# Mutating a minibinder against a DUF4329 protein

The target is a DUF4329 domain-containing protein from Hyphomicrobiales, possibly just one domain of it. All structures and mutation effects here are computed, not measured.

Target sequence: MKYAHKLLLYFYSSIVLGLSSCEANETQYSPKADDVSVLAKLVLEQVQASAIKENIEYCGYITQDPRGDLKIVGPAKGTTFDCRTPLVYAPDKIVASFHDHGALDPRVLTEMPSTTDFDAVQVDRADAYIGTPGGRLWHVDWKKQIARIICGPENCLLKQSPLSPETHEELPPKLSRTDVEAIEKRSNKSNRR

Starting design: MDDDEIRAYGWLRNADDELVYVTIRIKRIDDDDDDELFQVILIDEDGDEVTVVESYDSKRLKS

Folding the sequences together gives this model.
């Protein structure tokens, strides 16, 4: 029973077949951003249905141990409004954080990162991956302070309420911190953490 | 074994919202000029193995 829903979710991924492989040499010193992104998407996919159904945030970290192996820390189950990530202890290093924005709420900016999300990646000194109930996965670059949609709203995370405009509205695929600040100032909506 | 493979481990949440410990292997499959495919294998505590393939457009991150 444990991975039954996961098998159903991954059925879509099985349609995209790898025909043959070409080696890509990467530095063995650190993980590629694409590898981290895949792991973040995997963990956010697992919690997406529950996050939407219960309107709660899940959160955690992707860390790297001294052997170079990646580790999922969490996912912690939060509340509607916040999520406390578990502690990460030396010698493990935070590579990225992840969280989601729960369920659609017409009074909340659920479909994009907030300025609080930009602050958090500065504190962590690590990028973030953010899933939204509209089915988007965002990457936040902590150094550049830029958020980008890396998949969705189609063919990415499970979407809440496909009839809701948030699930297919066009958002800018790239938002700087300044862009997000301006949107927050113009909005009648609350931020989501 | 495979030097192009990333190993990961930790917990995922199942359909009942329970944490399940997994070992994760991520292997890049570079068979598309514009897309990178990843083979993701999960091994749970009971030894059950699920193979998944993810397609991911890495150009969004590098531009």

The 63-residue binder presents four strands. In strand 1, Arg7 and Tyr9 pair through their backbones with target Leu70 and Ile72. Binder Ala8, Leu12, Ile24, Ile26 and Phe38 cover a target helix carrying Val38, Leu39, Leu42 and Val43. From strand 4, Glu54 forms a salt bridge with target Lys41, while Tyr56 and the following loop rest on target Ile150.

Each mutant is built on and compared with the reference, the best design so far. Mutations always name binder residues.

## 1. Arg13Tyr/Ile24His

Arg13Tyr/Ile24His is predicted to be strongly unfavorable. In the reference, Arg13 lies against target Val47, Tyr58 and Pro75, hydrogen bonding to the proline's backbone, and Ile24 touches target Leu39. The mutant has no reliable placement. A polar histidine may suit that leucine poorly, but the two mutations cannot be separated.

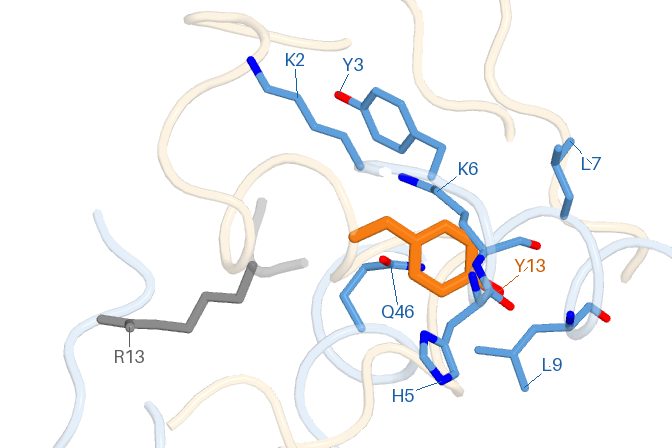
Arg13Tyr laid onto the earlier pose near target Lys6, Leu9 and Gln46, with the old side chain gray, the new one orange and target residues blue. Each close-up shows one of several predicted models, with close polar atoms joined by dashes; only those that persist from model to model count as bonds in the text.

## 2. Trp11Leu/Glu36Gln

With Trp11Leu/Glu36Gln, predicted binding is greatly enhanced. In strand 1, Trp11 only grazes target Ile72, Gly74 and Pro75, and leucine still brushes the last two. In strand 3, Glu36 sits near target Asp34, whereas neutral glutamine makes no lasting contact. The binder resettles: Tyr56 gains target Val38 and Lys41, Arg60 gains target Cys151, and Arg13 gives up its earlier contacts.

Relief of charge repulsion and reduced bulk are both plausible causes. The pair is carried forward as the new reference.

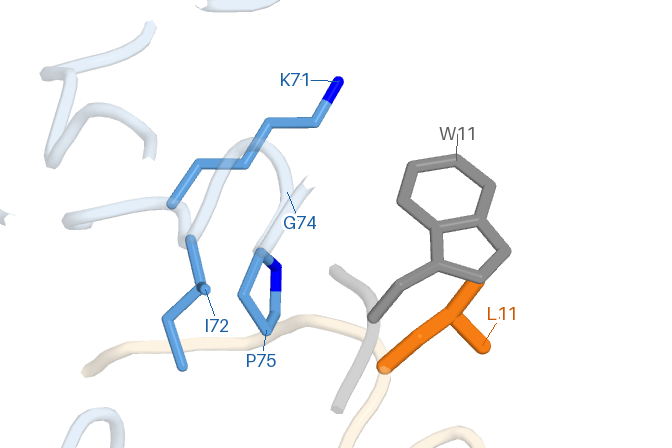
Trp11Leu beside target Lys71, Ile72, Gly74 and Pro75.

## 3. Phe38His/Val53Lys

Phe38His/Val53Lys looks like a much worse binder than the reference in the prediction. Histidine keeps the strand 3 phenylalanine's contacts with target Asp34 and Val38 and adds a hydrogen bond to Asp35. In strand 4, Val53 hardly reaches target Ser14, while lysine meets target Leu42 and pairs with Glu45. However, the pose moves and binder Glu54 loses its salt bridge, so the new polar contacts may come at the expense of the existing fit.

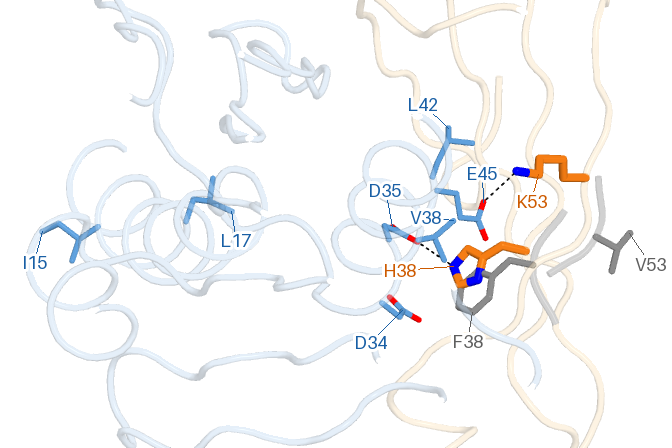
Phe38His/Val53Lys with target Asp34, Asp35, Val38, Leu42 and Glu45.

## 4. Tyr9Ser/Arg28Leu

Tyr9Ser/Arg28Leu brings a large predicted impairment. Serine preserves the backbone pairing but loses the tyrosine's hydrogen bond to target Asp65 and its packing on Asp69, Leu70 and Lys71. In strand 2, leucine escapes the arginine's proximity to target Lys32 but forfeits salt bridges to Asp34 and Asp35. The pose shifts, and either loss could be responsible.

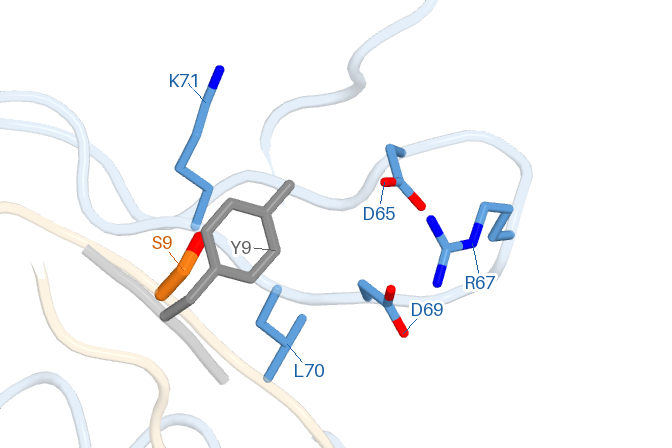
Tyr9Ser with target Asp65, Asp69, Leu70 and Lys71.

## 5. Thr51Ser

The computed effect of Thr51Ser is strongly unfavorable. Neither residue holds a steady target contact from this strand 4 position. The binder nonetheless moves, with Tyr56 leaving target Ile150 and Arg60 leaving Cys151. Local contacts offer no explanation, though branched threonine generally supports a strand better than serine does.

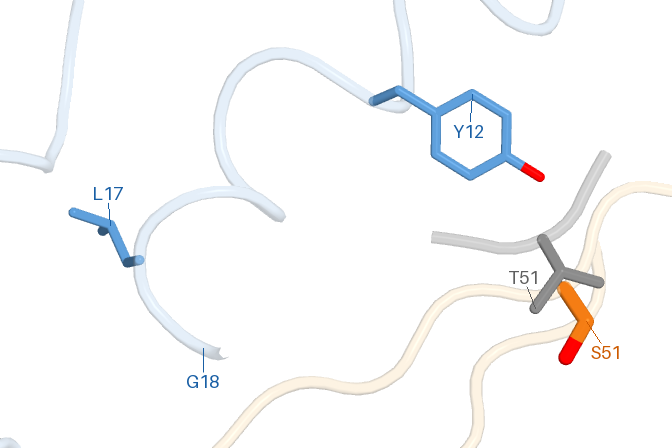
Thr51Ser near target Tyr12, Leu17 and Gly18.

## 6. Ser63Gln

In the presence of Ser63Gln, modelled binding is greatly diminished. The terminal serine has no stable partner, and glutamine only skims target Lys144 and Arg148. In the shifted pose, binder Arg60 loses target Ile150, Cys151 and its hydrogen bond to the Gly152 backbone. The longer side chain may unseat the tail for little return.

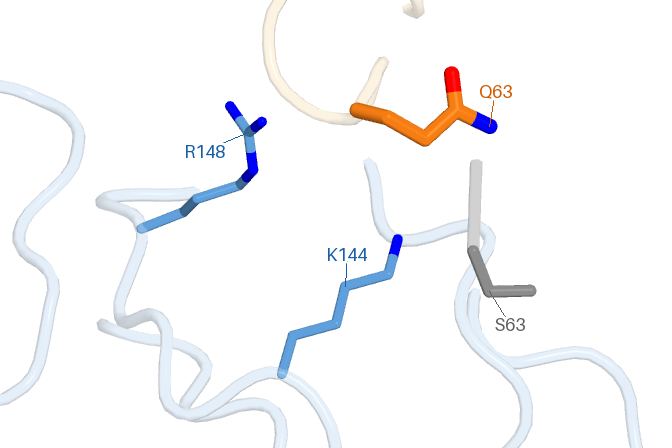
Ser63Gln near target Lys144 and Arg148, with the old binder laid onto the new pose.

## 7. Phe38His

Phe38His alone is predicted to make a much worse binder. Histidine again touches target Asp34 and Val38 and hydrogen bonds to Asp35, but the binder shifts, separating Tyr56 from target Ile150 and Arg60 from Cys151 and Gly152. The nonpolar ring probably seats better against the target valine, and the added hydrogen bond does not compensate.

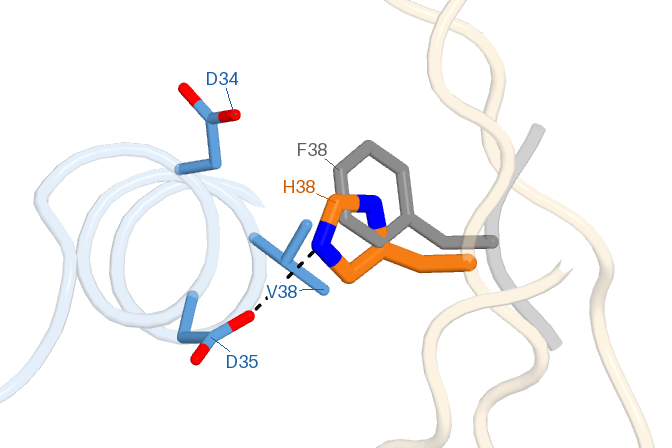
Phe38His against target Asp34, Asp35 and Val38.

## 8. Tyr9Ser/Phe38His

For Tyr9Ser/Phe38His, a large impairment is expected. Serine keeps only the backbone hydrogen bonds to target Leu70 and Ile72, while histidine again reaches target Asp35. Binder Tyr56 and Arg60 lose the same contacts as in mutant 7. Since Phe38His is damaging alone, this result says little about the serine.

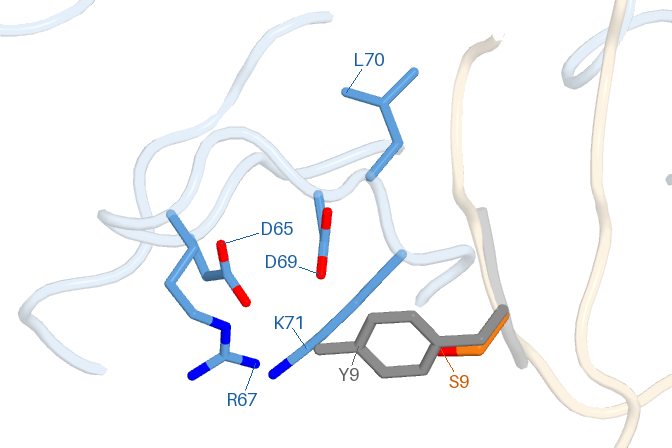
Tyr9Ser with target Asp65, Arg67, Asp69, Leu70 and Lys71.

## 9. Asp57Phe

Asp57Phe is modelled as strongly unfavorable. The strand 4 aspartate has no regular partner, whereas phenylalanine packs against target Ser37, Val38, Lys41 and Ile150. As the binder moves, salt bridges from Glu54 to target Lys41 and from Arg28 to target Asp35 disappear. The ring may be intruding on a surface that binder Tyr56 already covers.

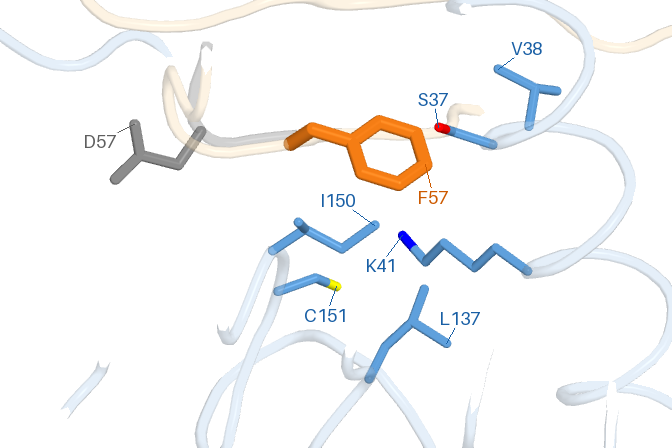
Asp57Phe among target Ser37, Val38, Lys41 and Ile150, with the old binder laid onto the new pose.

## 10. Thr51Arg

With Thr51Arg, predicted binding falls sharply. Like threonine, arginine finds no consistent target contact. The pose changes, costing binder Glu54 its salt bridge and Tyr56 its contact with target Val38. The cause is unclear, but both a smaller and a larger replacement now fare poorly, consistent with threonine supporting the strand.

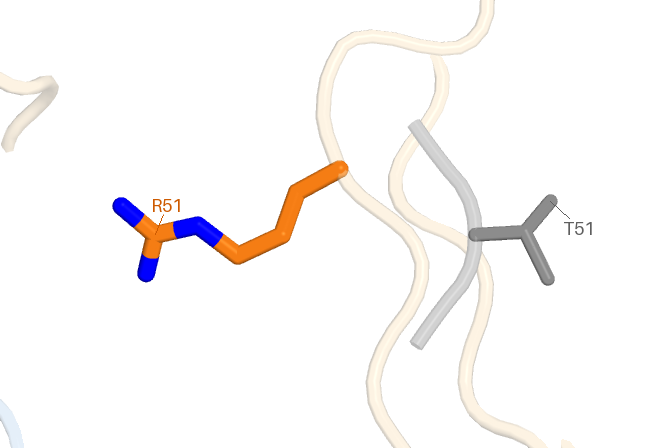
Thr51Arg, with the old binder laid onto the new pose and no target residue close enough to draw.

## 11. Ile6Thr/Asp57Phe

Ile6Thr/Asp57Phe looks like a worse binder than the reference in the prediction. In strand 1, threonine keeps the isoleucine's packing on target Asp35 and Leu70 and adds a hydrogen bond to Asp35. Phe57 occupies the same patch as before. The pose shifts, binder Glu54 again loses target Lys41, and Tyr9 loses its hydrogen bond to target Asp65. The drop is milder than with Asp57Phe alone, so threonine may offset some of the damage.

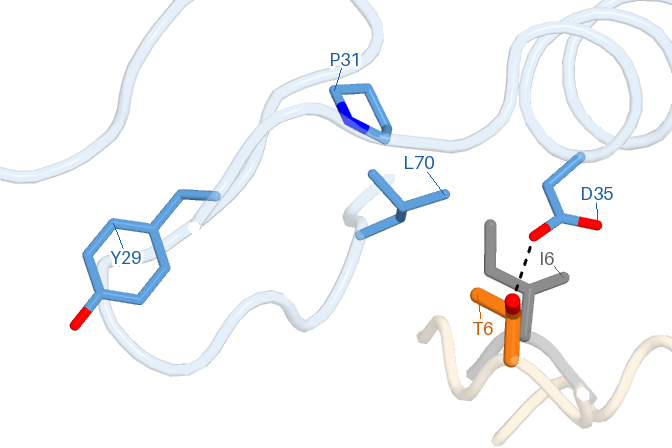
Ile6Thr with target Tyr29, Pro31, Asp35 and Leu70.

## 12. Ser55Val

Ser55Val gives a severe predicted impairment. In the reference, this strand 4 serine has no persistent target contact, and the mutant cannot be placed with confidence. Valine usually suits strands, and the contacts do not explain the result.

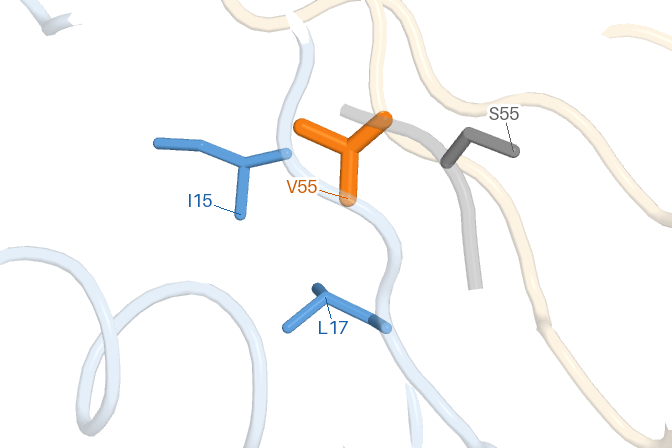
Ser55Val near target Ile15 and Leu17.

## 13. Arg13Pro

Arg13Pro is predicted to be favorable. In the reference, Arg13 merely brushes target Leu9 and Gln46, while proline packs on target Gln46 and Pro75. Its neighbors gain too: binder Leu12 reaches target Ile72, Asn14 hydrogen bonds to the backbone of target Lys6, and Ala15 meets target Tyr10. The compact, rigid ring may hold the end of strand 1 in a shape that fits. This mutant becomes the reference.

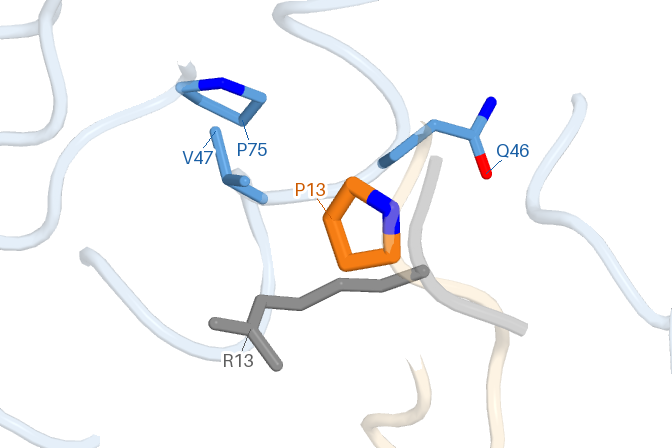
Arg13Pro with target Gln46, Val47 and Pro75.

## 14. Tyr9Ser

With Tyr9Ser alone, computed binding is greatly diminished. Backbone pairing survives, but the hydrogen bond to target Asp65 and packing on Asp65, Asp69 and Lys71 are gone. The binder shifts, and Asn14 and Ala15 release target Lys6 and Leu8. Strand pairing seems to need the reinforcement of the tyrosine side chain.

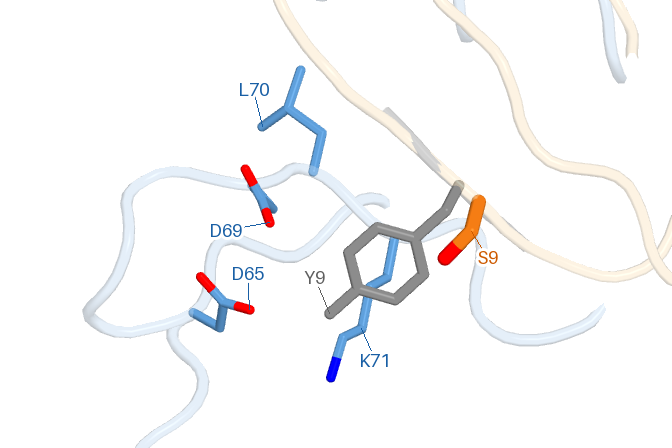
Tyr9Ser beside target Asp65, Asp69, Leu70 and Lys71.

## 15. Ala15Glu

Ala15Glu is expected to bind less well than the reference. The loop alanine nestles against target Leu8 and Tyr10 and forms a backbone hydrogen bond with Leu8. Glutamate keeps none of this, and binder Leu42 also loses target Phe11. A long, charged side chain probably fits poorly against this largely nonpolar segment.

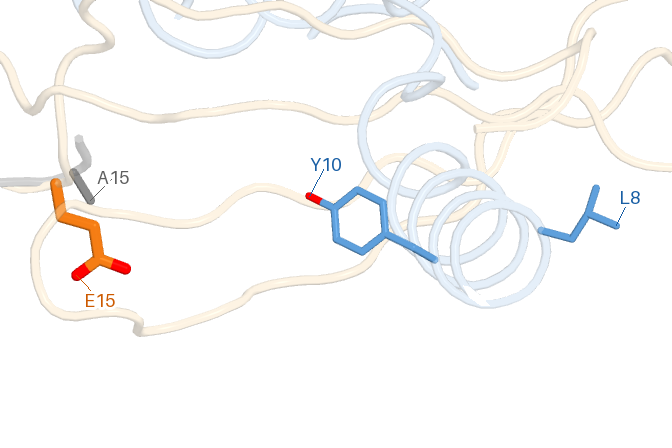
Ala15Glu near target Leu8 and Tyr10.

## 16. Ser55Val

On the reference carrying Pro13, Ser55Val again causes a large predicted impairment. Neither side chain engages the target steadily, yet the pose moves, and binder Pro13, Asn14 and Ala15 lose contacts with target Pro75, Lys6 and Leu8, respectively. The effect appears indirect and remains unexplained.

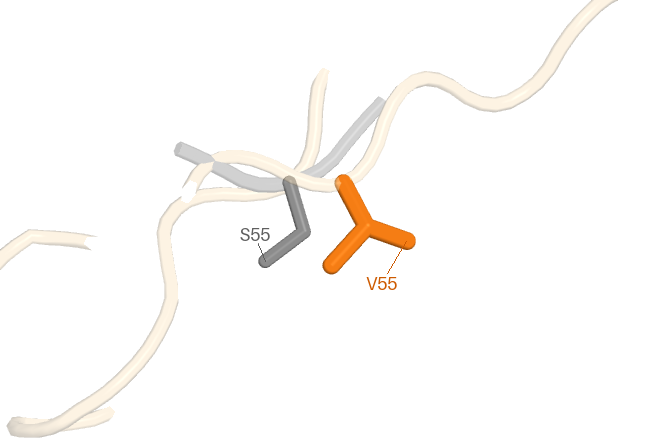
Ser55Val, with no target residue close enough to draw.

## 17. Glu5Trp

Glu5Trp is computed to be unfavorable. The strand 1 glutamate just grazes target Tyr29, and tryptophan establishes no lasting contact. Farther away, binder Glu54 loses its packing on target Ser14. The large ring finds no partner, though these small changes hardly account for the decline.

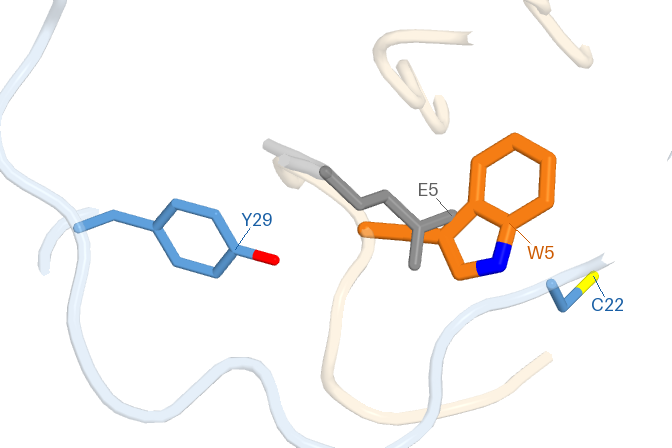
Glu5Trp near target Cys22 and Tyr29.

## 18. Val40Ala/Asp57Phe

With Val40Ala/Asp57Phe, predicted binding is much weaker. In strand 3, Val40 lightly touches target Val38 and Leu42, and alanine brushes only Leu42. Phe57 covers its earlier patch plus target Cys151, but the binder shifts, pulling Asn14 and Ala15 off target Lys6 and Leu8. This resembles the disruption in other Phe57 mutants, and the alanine's share is unknown.

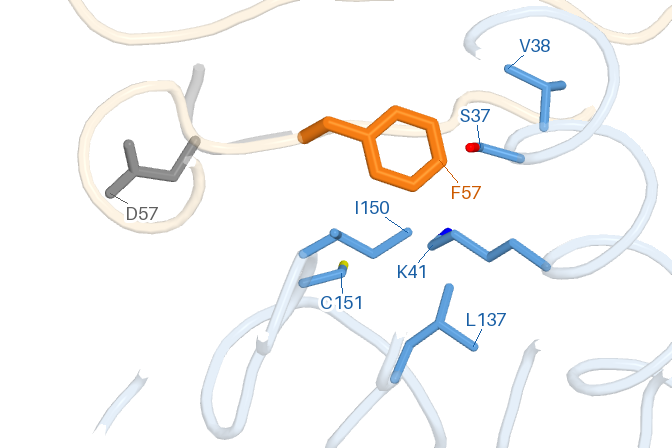
Asp57Phe among target Ser37, Val38, Lys41, Ile150 and Cys151, with the old binder laid onto the new pose.

## The resulting design

The best design is mutant 13, carrying Trp11Leu/Arg13Pro/Glu36Gln. It is predicted to bind far better than the start, with a confidently modelled interface.

Final sequence: MDDDEIRAYGLLPNADDELVYVTIRIKRIDDDDDDQLFQVILIDEDGDEVTVVESYDSKRLKS

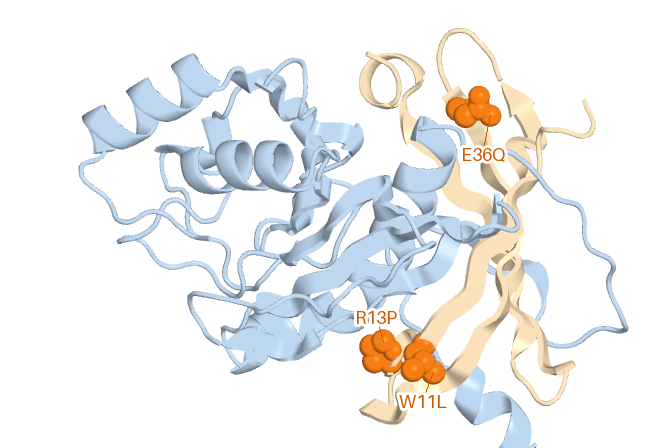
The final complex, with the target pale blue, the binder pale orange and side chains that differ from the start as orange spheres.

## What this target wants

The predictions favor backbone pairing along two binder strands: strand 1 with target Leu70 and Ile72, and strand 4 with target Ile15, Leu17, Gly18 and Ser20. Tyrosine at binder position 9 reinforces the first through packing and a hydrogen bond to target Asp65.

Nonpolar side chains at binder positions 8, 12, 24, 26 and 38 cover the target helix, with phenylalanine preferred over histidine at 38. Compact Pro13 suits target Gln46 and Pro75, and small Ala15 suits target Leu8 and Tyr10. Leu11 and neutral Gln36 are favored as a pair.

The modelled interface also rests on salt bridges from binder Arg7, Arg28 and Glu54 to target Asp69, Asp34/Asp35 and Lys41, respectively, and on binder Tyr56 and Arg60 against target Ile150, although none of these is mutated alone.

The predictions disfavor aromatic bulk at binder positions 5 and 57, glutamate at 15, and the tested replacements for Thr51, Ser55 and Ser63, even where direct contacts give no warning. New contacts tend not to pay when they displace the existing fit.